Side-chain edits in a nanobody against Alba

The target is the archaeal DNA/RNA-binding protein Alba.

Target sequence: MSTDERVYVGSKPILAYVTAVLTAFSRADSVNVMARGRAISSAVDIVEVTRRRFMSDIKVDDISIGTEILGEEGNKRNVSTITIKLSKP

Starting nanobody sequence: EVQLVESGGGLVQPGGSLTLSCAASGFLTSDSIRAWYRQAPGKKRELVAGVSTSGITFYMDSVKGRFTISRDNAKNSVYLQMNSLRAEDTAVYYCAAIRALGPVNLRDYWGQGTLVTVSS

Modelled complex:
Amino acid sequence: MSTDERVYVGSKPILAYVTAVLTAFSRADSVNVMARGRAISSAVDIVEVTRRRFMSDIKVDDISIGTEILGEEGNKRNVSTITIKLSKP
Amino acid sequence: EVQLVESGGGLVQPGGSLTLSCAASGFLTSDSIRAWYRQAPGKKRELVAGVSTSGITFYMDSVKGRFTISRDNAKNSVYLQMNSLRAEDTAVYYCAAIRALGPVNLRDYWGQGTLVTVSS
């Protein structure tokens, strides 16, 4: 069974996340790059940098978008989400 | 101006070992990813191994367990120890330094390459 690796995008420098993706591929054939809200743009940047500059034969297998509801009753908010699924041959 | 110079390539028999070196001249800070790529005849250049700004290493499947990358920031150098060499490791090996100037803007520095031939 192939276990998908996950990279959760936050506010670190872009090369830190690119490194995380490359490291995940040393352990797995599939990596999900996941982000919420304003980090969504960074997730796309990370995937493109990894593919164009480091591993040109990575495939983008799927891009899923959605909404998460965050917070507690009476103070909930919606946040957009993205999951970009990558695989190596 | 930053220049990367590879050395250590040569002819070696299968099962043998080589150490590649890559020295950087100029002002290349430690905030770069340093990496080795290789290009075999008729094939595209491919990543072999790299080391992050914080010292985290990563390797492609074809070399994992046989190659070791290391980084000496004081000498502004990276090294690739190649063990258990196989004929399919024959390629020109390039070192690279990749630094982020912004979210999507990268500056790449490349060496001229050093040939490794693995032949019986």

All structures and changes in binding described here come from computational prediction, not from laboratory measurement.

Round 1 changes the nanobody's Pro103 to Gly in CDR3 (numbering is sequential along each chain). The proline only grazes Alba's Ile14. The edit is predicted to improve binding greatly. Gly103 lies lightly against target Ile14, Asp45 and Val49, and its neighbor Val104 gains packing against Alba's Val49. Removing the rigid ring probably lets the loop settle onto the helical surface. This variant becomes the reference, the best design so far, which is the basis for edits and comparisons until another beats it.

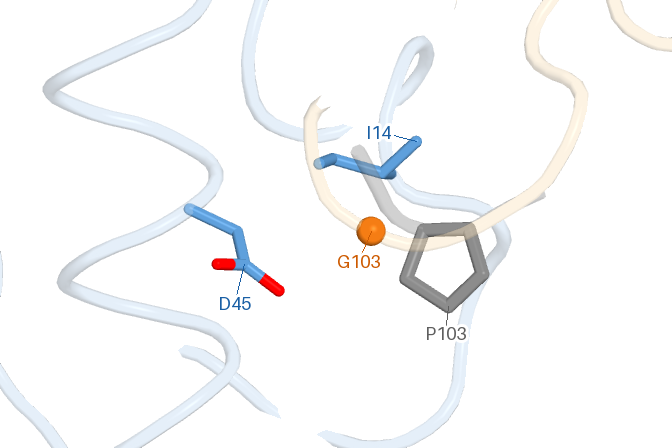
Pro103 to Gly beside Alba's Ile14 and Asp45, with the old side chain gray, the new residue orange and target residues blue. Each close-up shows one of several predicted models, with close polar atoms joined by dashes; a bond that most other predictions lack is treated as absent in the text.

Round 2 changes Ile33 to Gln in CDR1, where the isoleucine rests against target Leu15 and Phe54. Predicted affinity is lower. The glutamine forms a hydrogen bond to Alba's Thr19 but gives up both hydrophobic contacts, and the bond apparently cannot repay that loss.

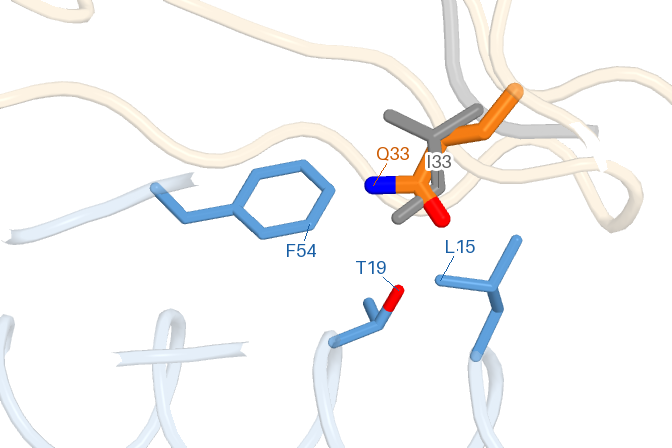
Ile33 to Gln, with target Leu15, Thr19 and Phe54.

Round 3 combines Phe58 to His in CDR2 with Ile98 to Leu in CDR3. Phe58 covers target Thr19 and Leu22, while Ile98 meets target Phe54. The pair comes out far behind in the prediction. The variant cannot be placed reliably on Alba, so there are no contacts to interpret. A smaller, more polar ring may suit Leu22 poorly, but either edit could be responsible.

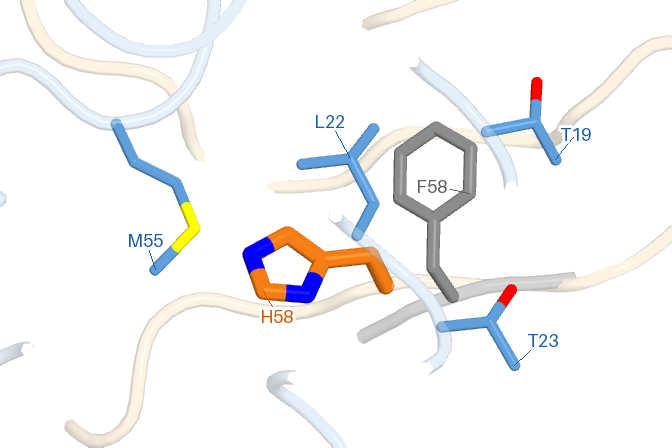
Phe58 to His, with target Thr19, Leu22, Thr23 and Met55.

Round 4 changes Asp31 to Asn at a CDR1 position that just brushes Alba's Leu15. Predicted binding is essentially unchanged, and the reference stands. The asparagine makes no lasting contact, suggesting that the charge here matters little in this design.

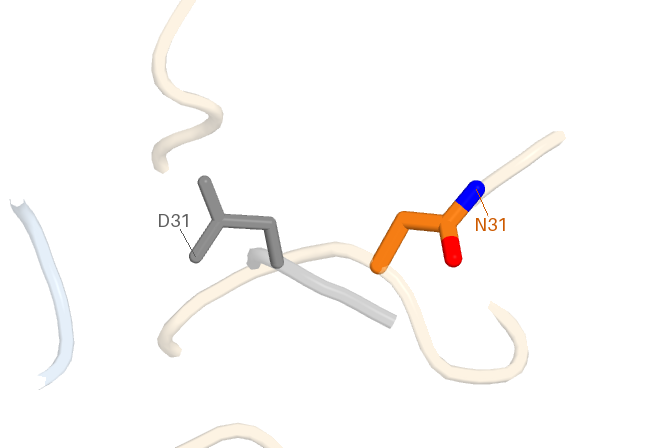
Asp31 to Asn, with the old binder laid onto the new pose and no target residue near enough to draw.

Round 5 pairs Asp31 to Phe with Phe58 to Trp, replacing the aspartate near target Leu15 and the ring over target Thr19 and Leu22. The combination is computed to be strongly unfavorable. Phe31 finds no steady partner. Trp58 keeps the old contacts and reaches Alba's Thr23, but the binder's framework residue Met60 loses its packing against target Met55. The larger ring may push this part of the nanobody out of position, although its effect is not isolated.

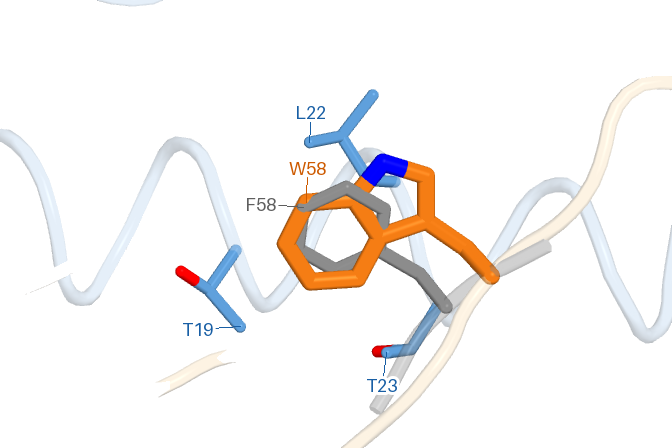
Phe58 to Trp, with target Thr19, Leu22 and Thr23.

Round 6 changes Asp108 to Tyr in CDR3, where the aspartate forms a salt bridge with Alba's Arg53. The prediction puts the variant about level with the reference, and the edit is not kept. The tyrosine lies against Arg53 and hydrogen-bonds to its backbone, so one way of holding the arginine seems to substitute for another.

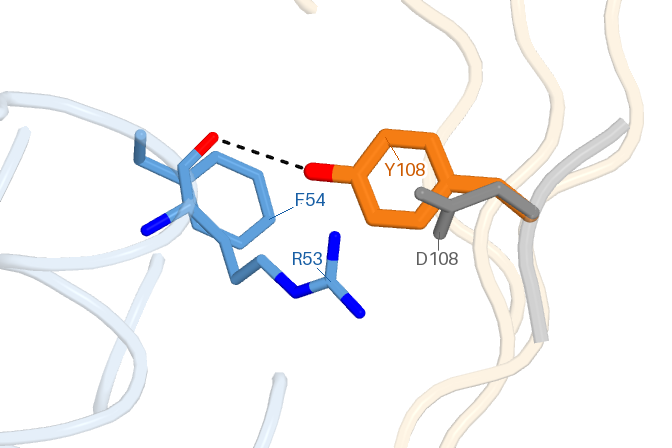
Asp108 to Tyr, with target Arg53 and Phe54.

Round 7 changes Phe58 to Tyr, adding a hydroxyl to the ring that sits on target Thr19 and Leu22. This is predicted to impair binding. The tyrosine retains both contacts and adds Alba's Thr23, so the contacts alone do not explain the result. One possibility is that the hydroxyl sheds water without gaining a hydrogen-bond partner.

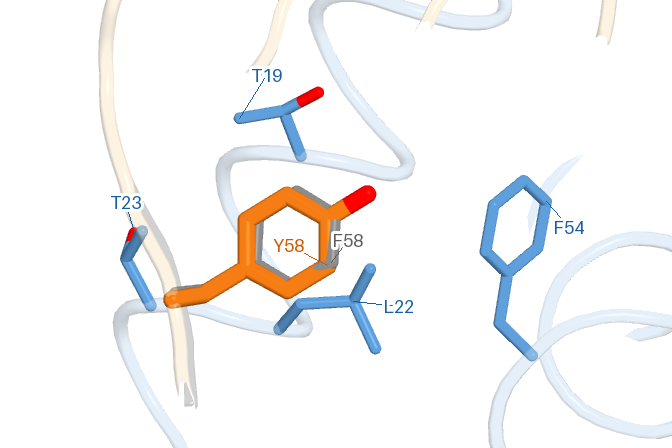
Phe58 to Tyr, with target Thr19, Leu22, Thr23 and Phe54.

Round 8 makes two edits, Ile56 to Glu in CDR2 and Gly103 to Ile. Ile56 leans on target Thr19, and Gly103 skims target Ile14, Asp45 and Val49. Predicted affinity is much lower. Glu56 still meets Thr19 and Ile103 presses against Asp45, but the binder's Val104 loses the Val49 contact it gained in round 1. Bulk at 103 plausibly displaces the loop, and the new charge at 56 may carry its own cost.

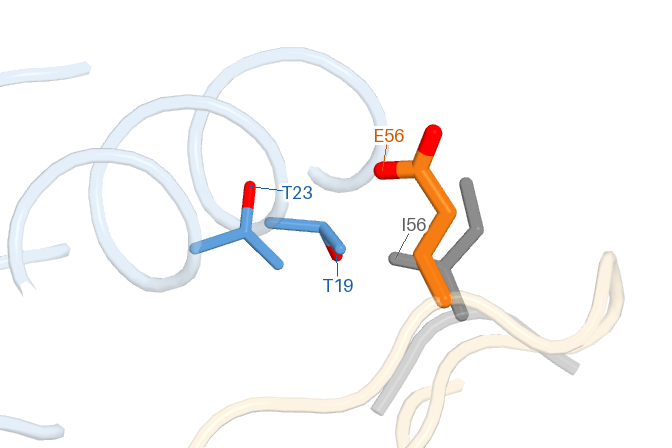
Ile56 to Glu, with target Thr19 and Thr23.

Round 9 changes Asp31 to Ile and Ile33 to Ala. The aspartate lies at the edge of Alba's Leu15, while the isoleucine contacts both Leu15 and Phe54. Together the edits are predicted to impair binding severely. No dependable model of the complex emerges. Since round 2 also disfavors replacing Ile33, the loss of its hydrophobic bulk is the likelier cause.

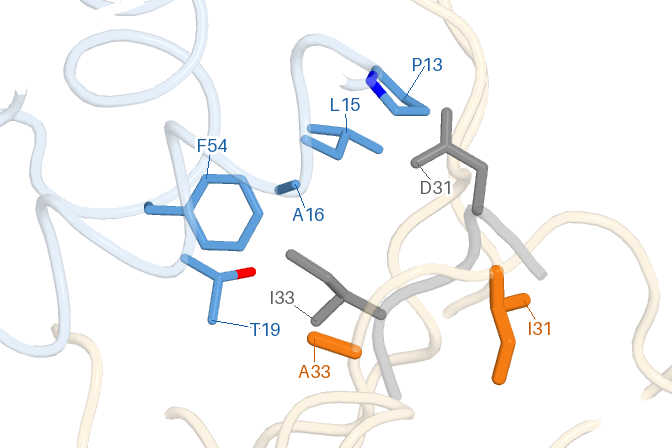
Ile33 to Ala and Asp31 to Ile, with target Pro13, Leu15, Ala16, Thr19 and Phe54.

Round 10 combines Arg34 to Met in CDR1 with Val104 to Thr in CDR3. Arg34 has no consistent contact with Alba, whereas Val104 nestles against target Asp45 and Val49. The variant comes out behind in the prediction. Met34 likewise makes no steady contact, and Thr104 keeps the valine's partners. A hydroxyl in place of a methyl may suit Val49 less well, though an indirect effect from position 34 is also possible.

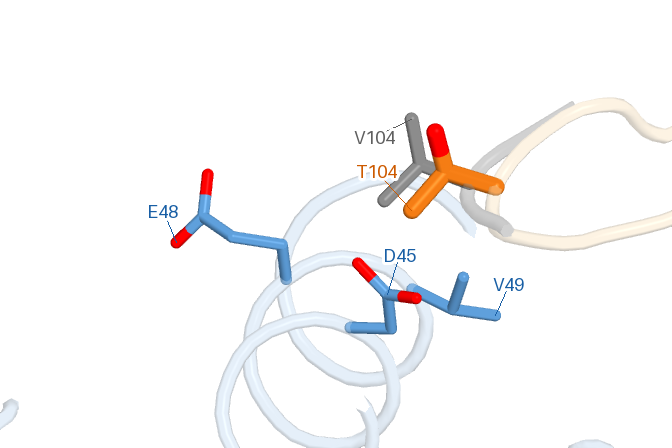
Val104 to Thr, with target Asp45, Glu48 and Val49.

Round 11 changes Asp31 to Val, at the fringe of target Leu15, and Ile98 to Trp, where the isoleucine touches target Phe54. Predicted affinity hardly moves, and neither edit is retained. Val31 has no stable contact, while Trp98 stays on Phe54. The binder's Ser32 now meets Leu15, and its Tyr37 and Tyr59 gain hydrogen bonds to Alba's Phe54 backbone and Ser26, respectively. However, binder Leu47 leaves Phe54 and binder Ala100 leaves Leu15. The gains and losses appear to cancel.

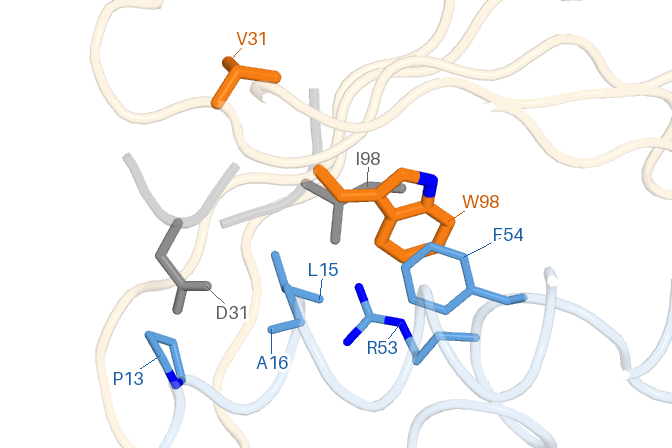
Ile98 to Trp and Asp31 to Val, with target Pro13, Leu15, Ala16, Arg53 and Phe54.

Round 12 pairs Asp31 to Asn with Leu106 to His in CDR3. Asp31 grazes target Leu15, and Leu106 lies across target Val49 and Arg53. The pair is computed to be unfavorable. Asn31 still brushes Leu15, while His106 contacts Leu15 and Val49 but no longer Arg53. Because Asn31 alone is neutral in round 4, the histidine is the probable cause, perhaps being too polar for this site.

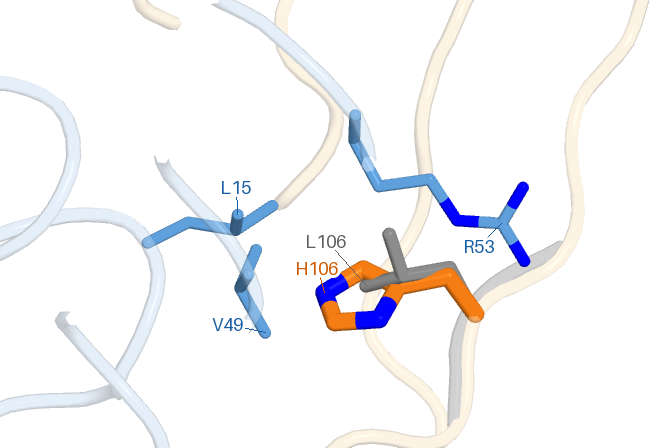
Leu106 to His, with target Leu15, Val49 and Arg53.

Round 13 changes Ser52 to Asp in CDR2 and Ile98 to Phe. The old residues rest on Alba's Thr19 and Phe54, respectively. This variant comes out ahead in the prediction and becomes the reference, carrying both edits forward with Gly103. Each new residue keeps its predecessor's partner. Elsewhere in the binder, Asp31 gains a hydrogen bond to the target's Leu15 backbone, the Thr57 backbone bonds to target Thr23, and Lys64 settles against target Ser26. Pairing two phenyl rings may seat the whole nanobody more closely, but the contribution of Asp52 cannot be separated out.

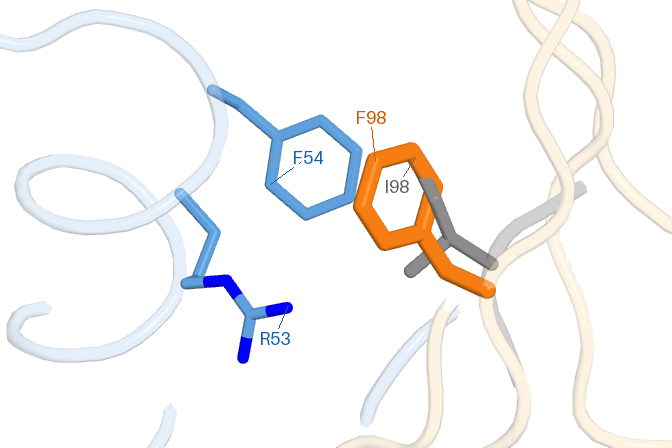
Ile98 to Phe, with target Arg53 and Phe54.

Round 14 changes Ala100 to Ile in CDR3, where the alanine abuts Alba's Leu15. Predicted affinity is far lower. Ile100 still touches Leu15, but the binder's Asp31 loses its packing against target Pro13 and Leu15, along with its hydrogen bond to the Leu15 backbone. The larger side chain probably acts as a wedge that holds CDR1 away.

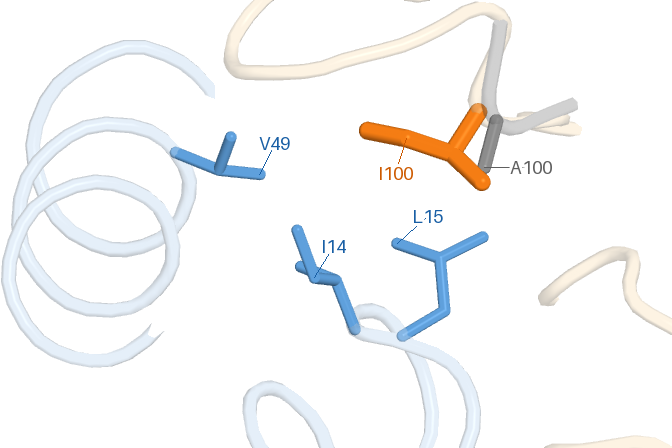
Ala100 to Ile, with target Ile14, Leu15 and Val49.

Round 15 combines Gly103 to Ser with Leu106 to Asn. The glycine lightly touches target Ile14, Asp45 and Val49, and in the current reference the leucine sits among target Leu15, Val49, Arg53 and Phe54. The edits are computed to be highly unfavorable. The nanobody's placement becomes uncertain, leaving no contacts to compare. An amide in that largely hydrophobic cluster is a likely liability, and serine may also restrict the loop.

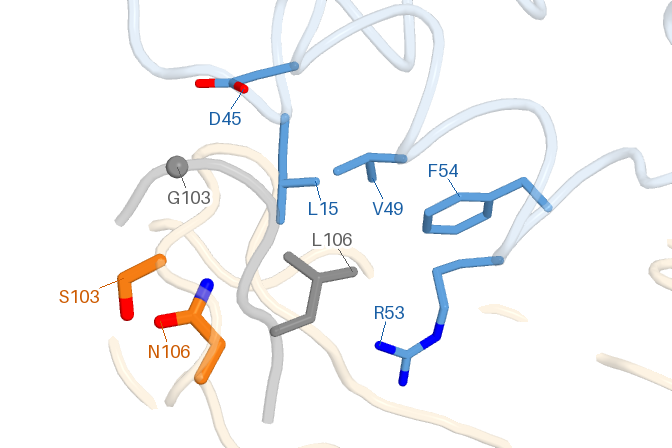
Leu106 to Asn and Gly103 to Ser, laid onto the earlier design's pose, with target Leu15, Asp45, Val49, Arg53 and Phe54.

Round 16 changes Phe98 to Val and Val104 to Thr. Phe98 contacts Alba's Phe54, and Val104 contacts its Asp45 and Val49. The variant falls far behind in the prediction, with no trustworthy bound arrangement. Thr104 also appears in the milder setback of round 10, which hints that shrinking residue 98 adds to the damage, although the two backgrounds differ.

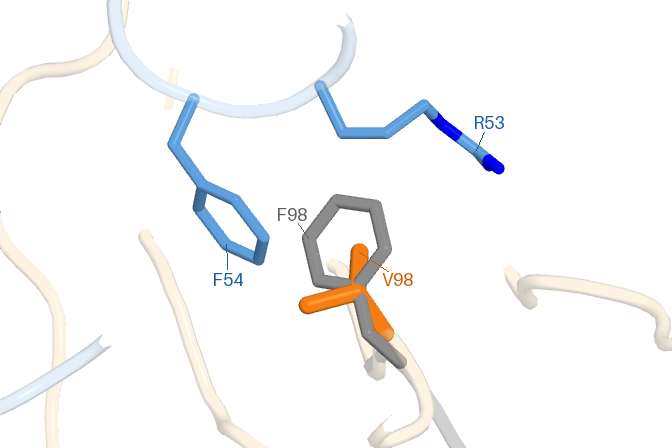
Phe98 to Val, laid onto the earlier design's pose, with target Arg53 and Phe54.

The best design overall is that of round 13. It carries Ser52 to Asp, Ile98 to Phe and Pro103 to Gly, and its predicted affinity is much higher than that of the starting nanobody.

Final sequence: EVQLVESGGGLVQPGGSLTLSCAASGFLTSDSIRAWYRQAPGKKRELVAGVDTSGITFYMDSVKGRFTISRDNAKNSVYLQMNSLRAEDTAVYYCAAFRALGGVNLRDYWGQGTLVTVSS

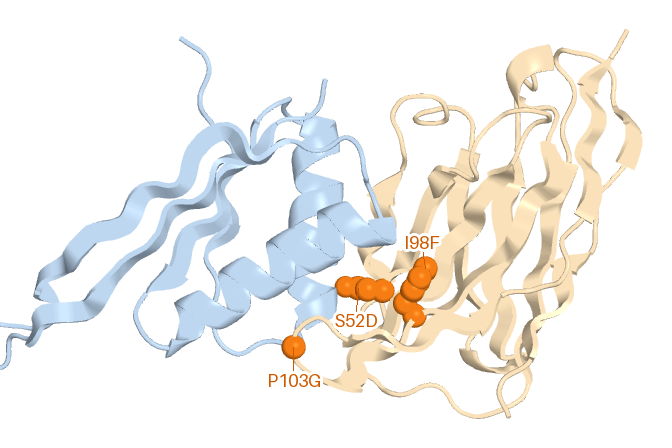
The final complex, with Alba pale blue, the nanobody pale orange and the side chains that differ from the start as orange spheres.

Against Alba, the predictions favor a binder that covers the helical patch of target Leu15, Val49 and Phe54 with nonpolar side chains: Ile33, Phe98, Val104 and Leu106. They also favor small residues nearby, with Ala100 against Leu15 and Gly103 apparently letting CDR3 settle. Over target Thr19 and Leu22, Phe58 fares better than any variant with another ring, while the binder's Asp52 and Ile56 also meet Thr19.

Polar contacts surround this core in the model, including salt bridges from binder Asp61 to target Lys88 and from binder Asp108 to target Arg53. There is some latitude at the rim, since Tyr at 108 and Asn at 31 are each neutral in the design where they are tried. The predictions argue against polar replacements at 33, 58, 104 and 106, shorter side chains at 33 and 98, and added bulk at 58, 100 and 103, though several of these cautions rest on paired edits. They favor side chains that fit their own site while leaving neighboring contacts intact.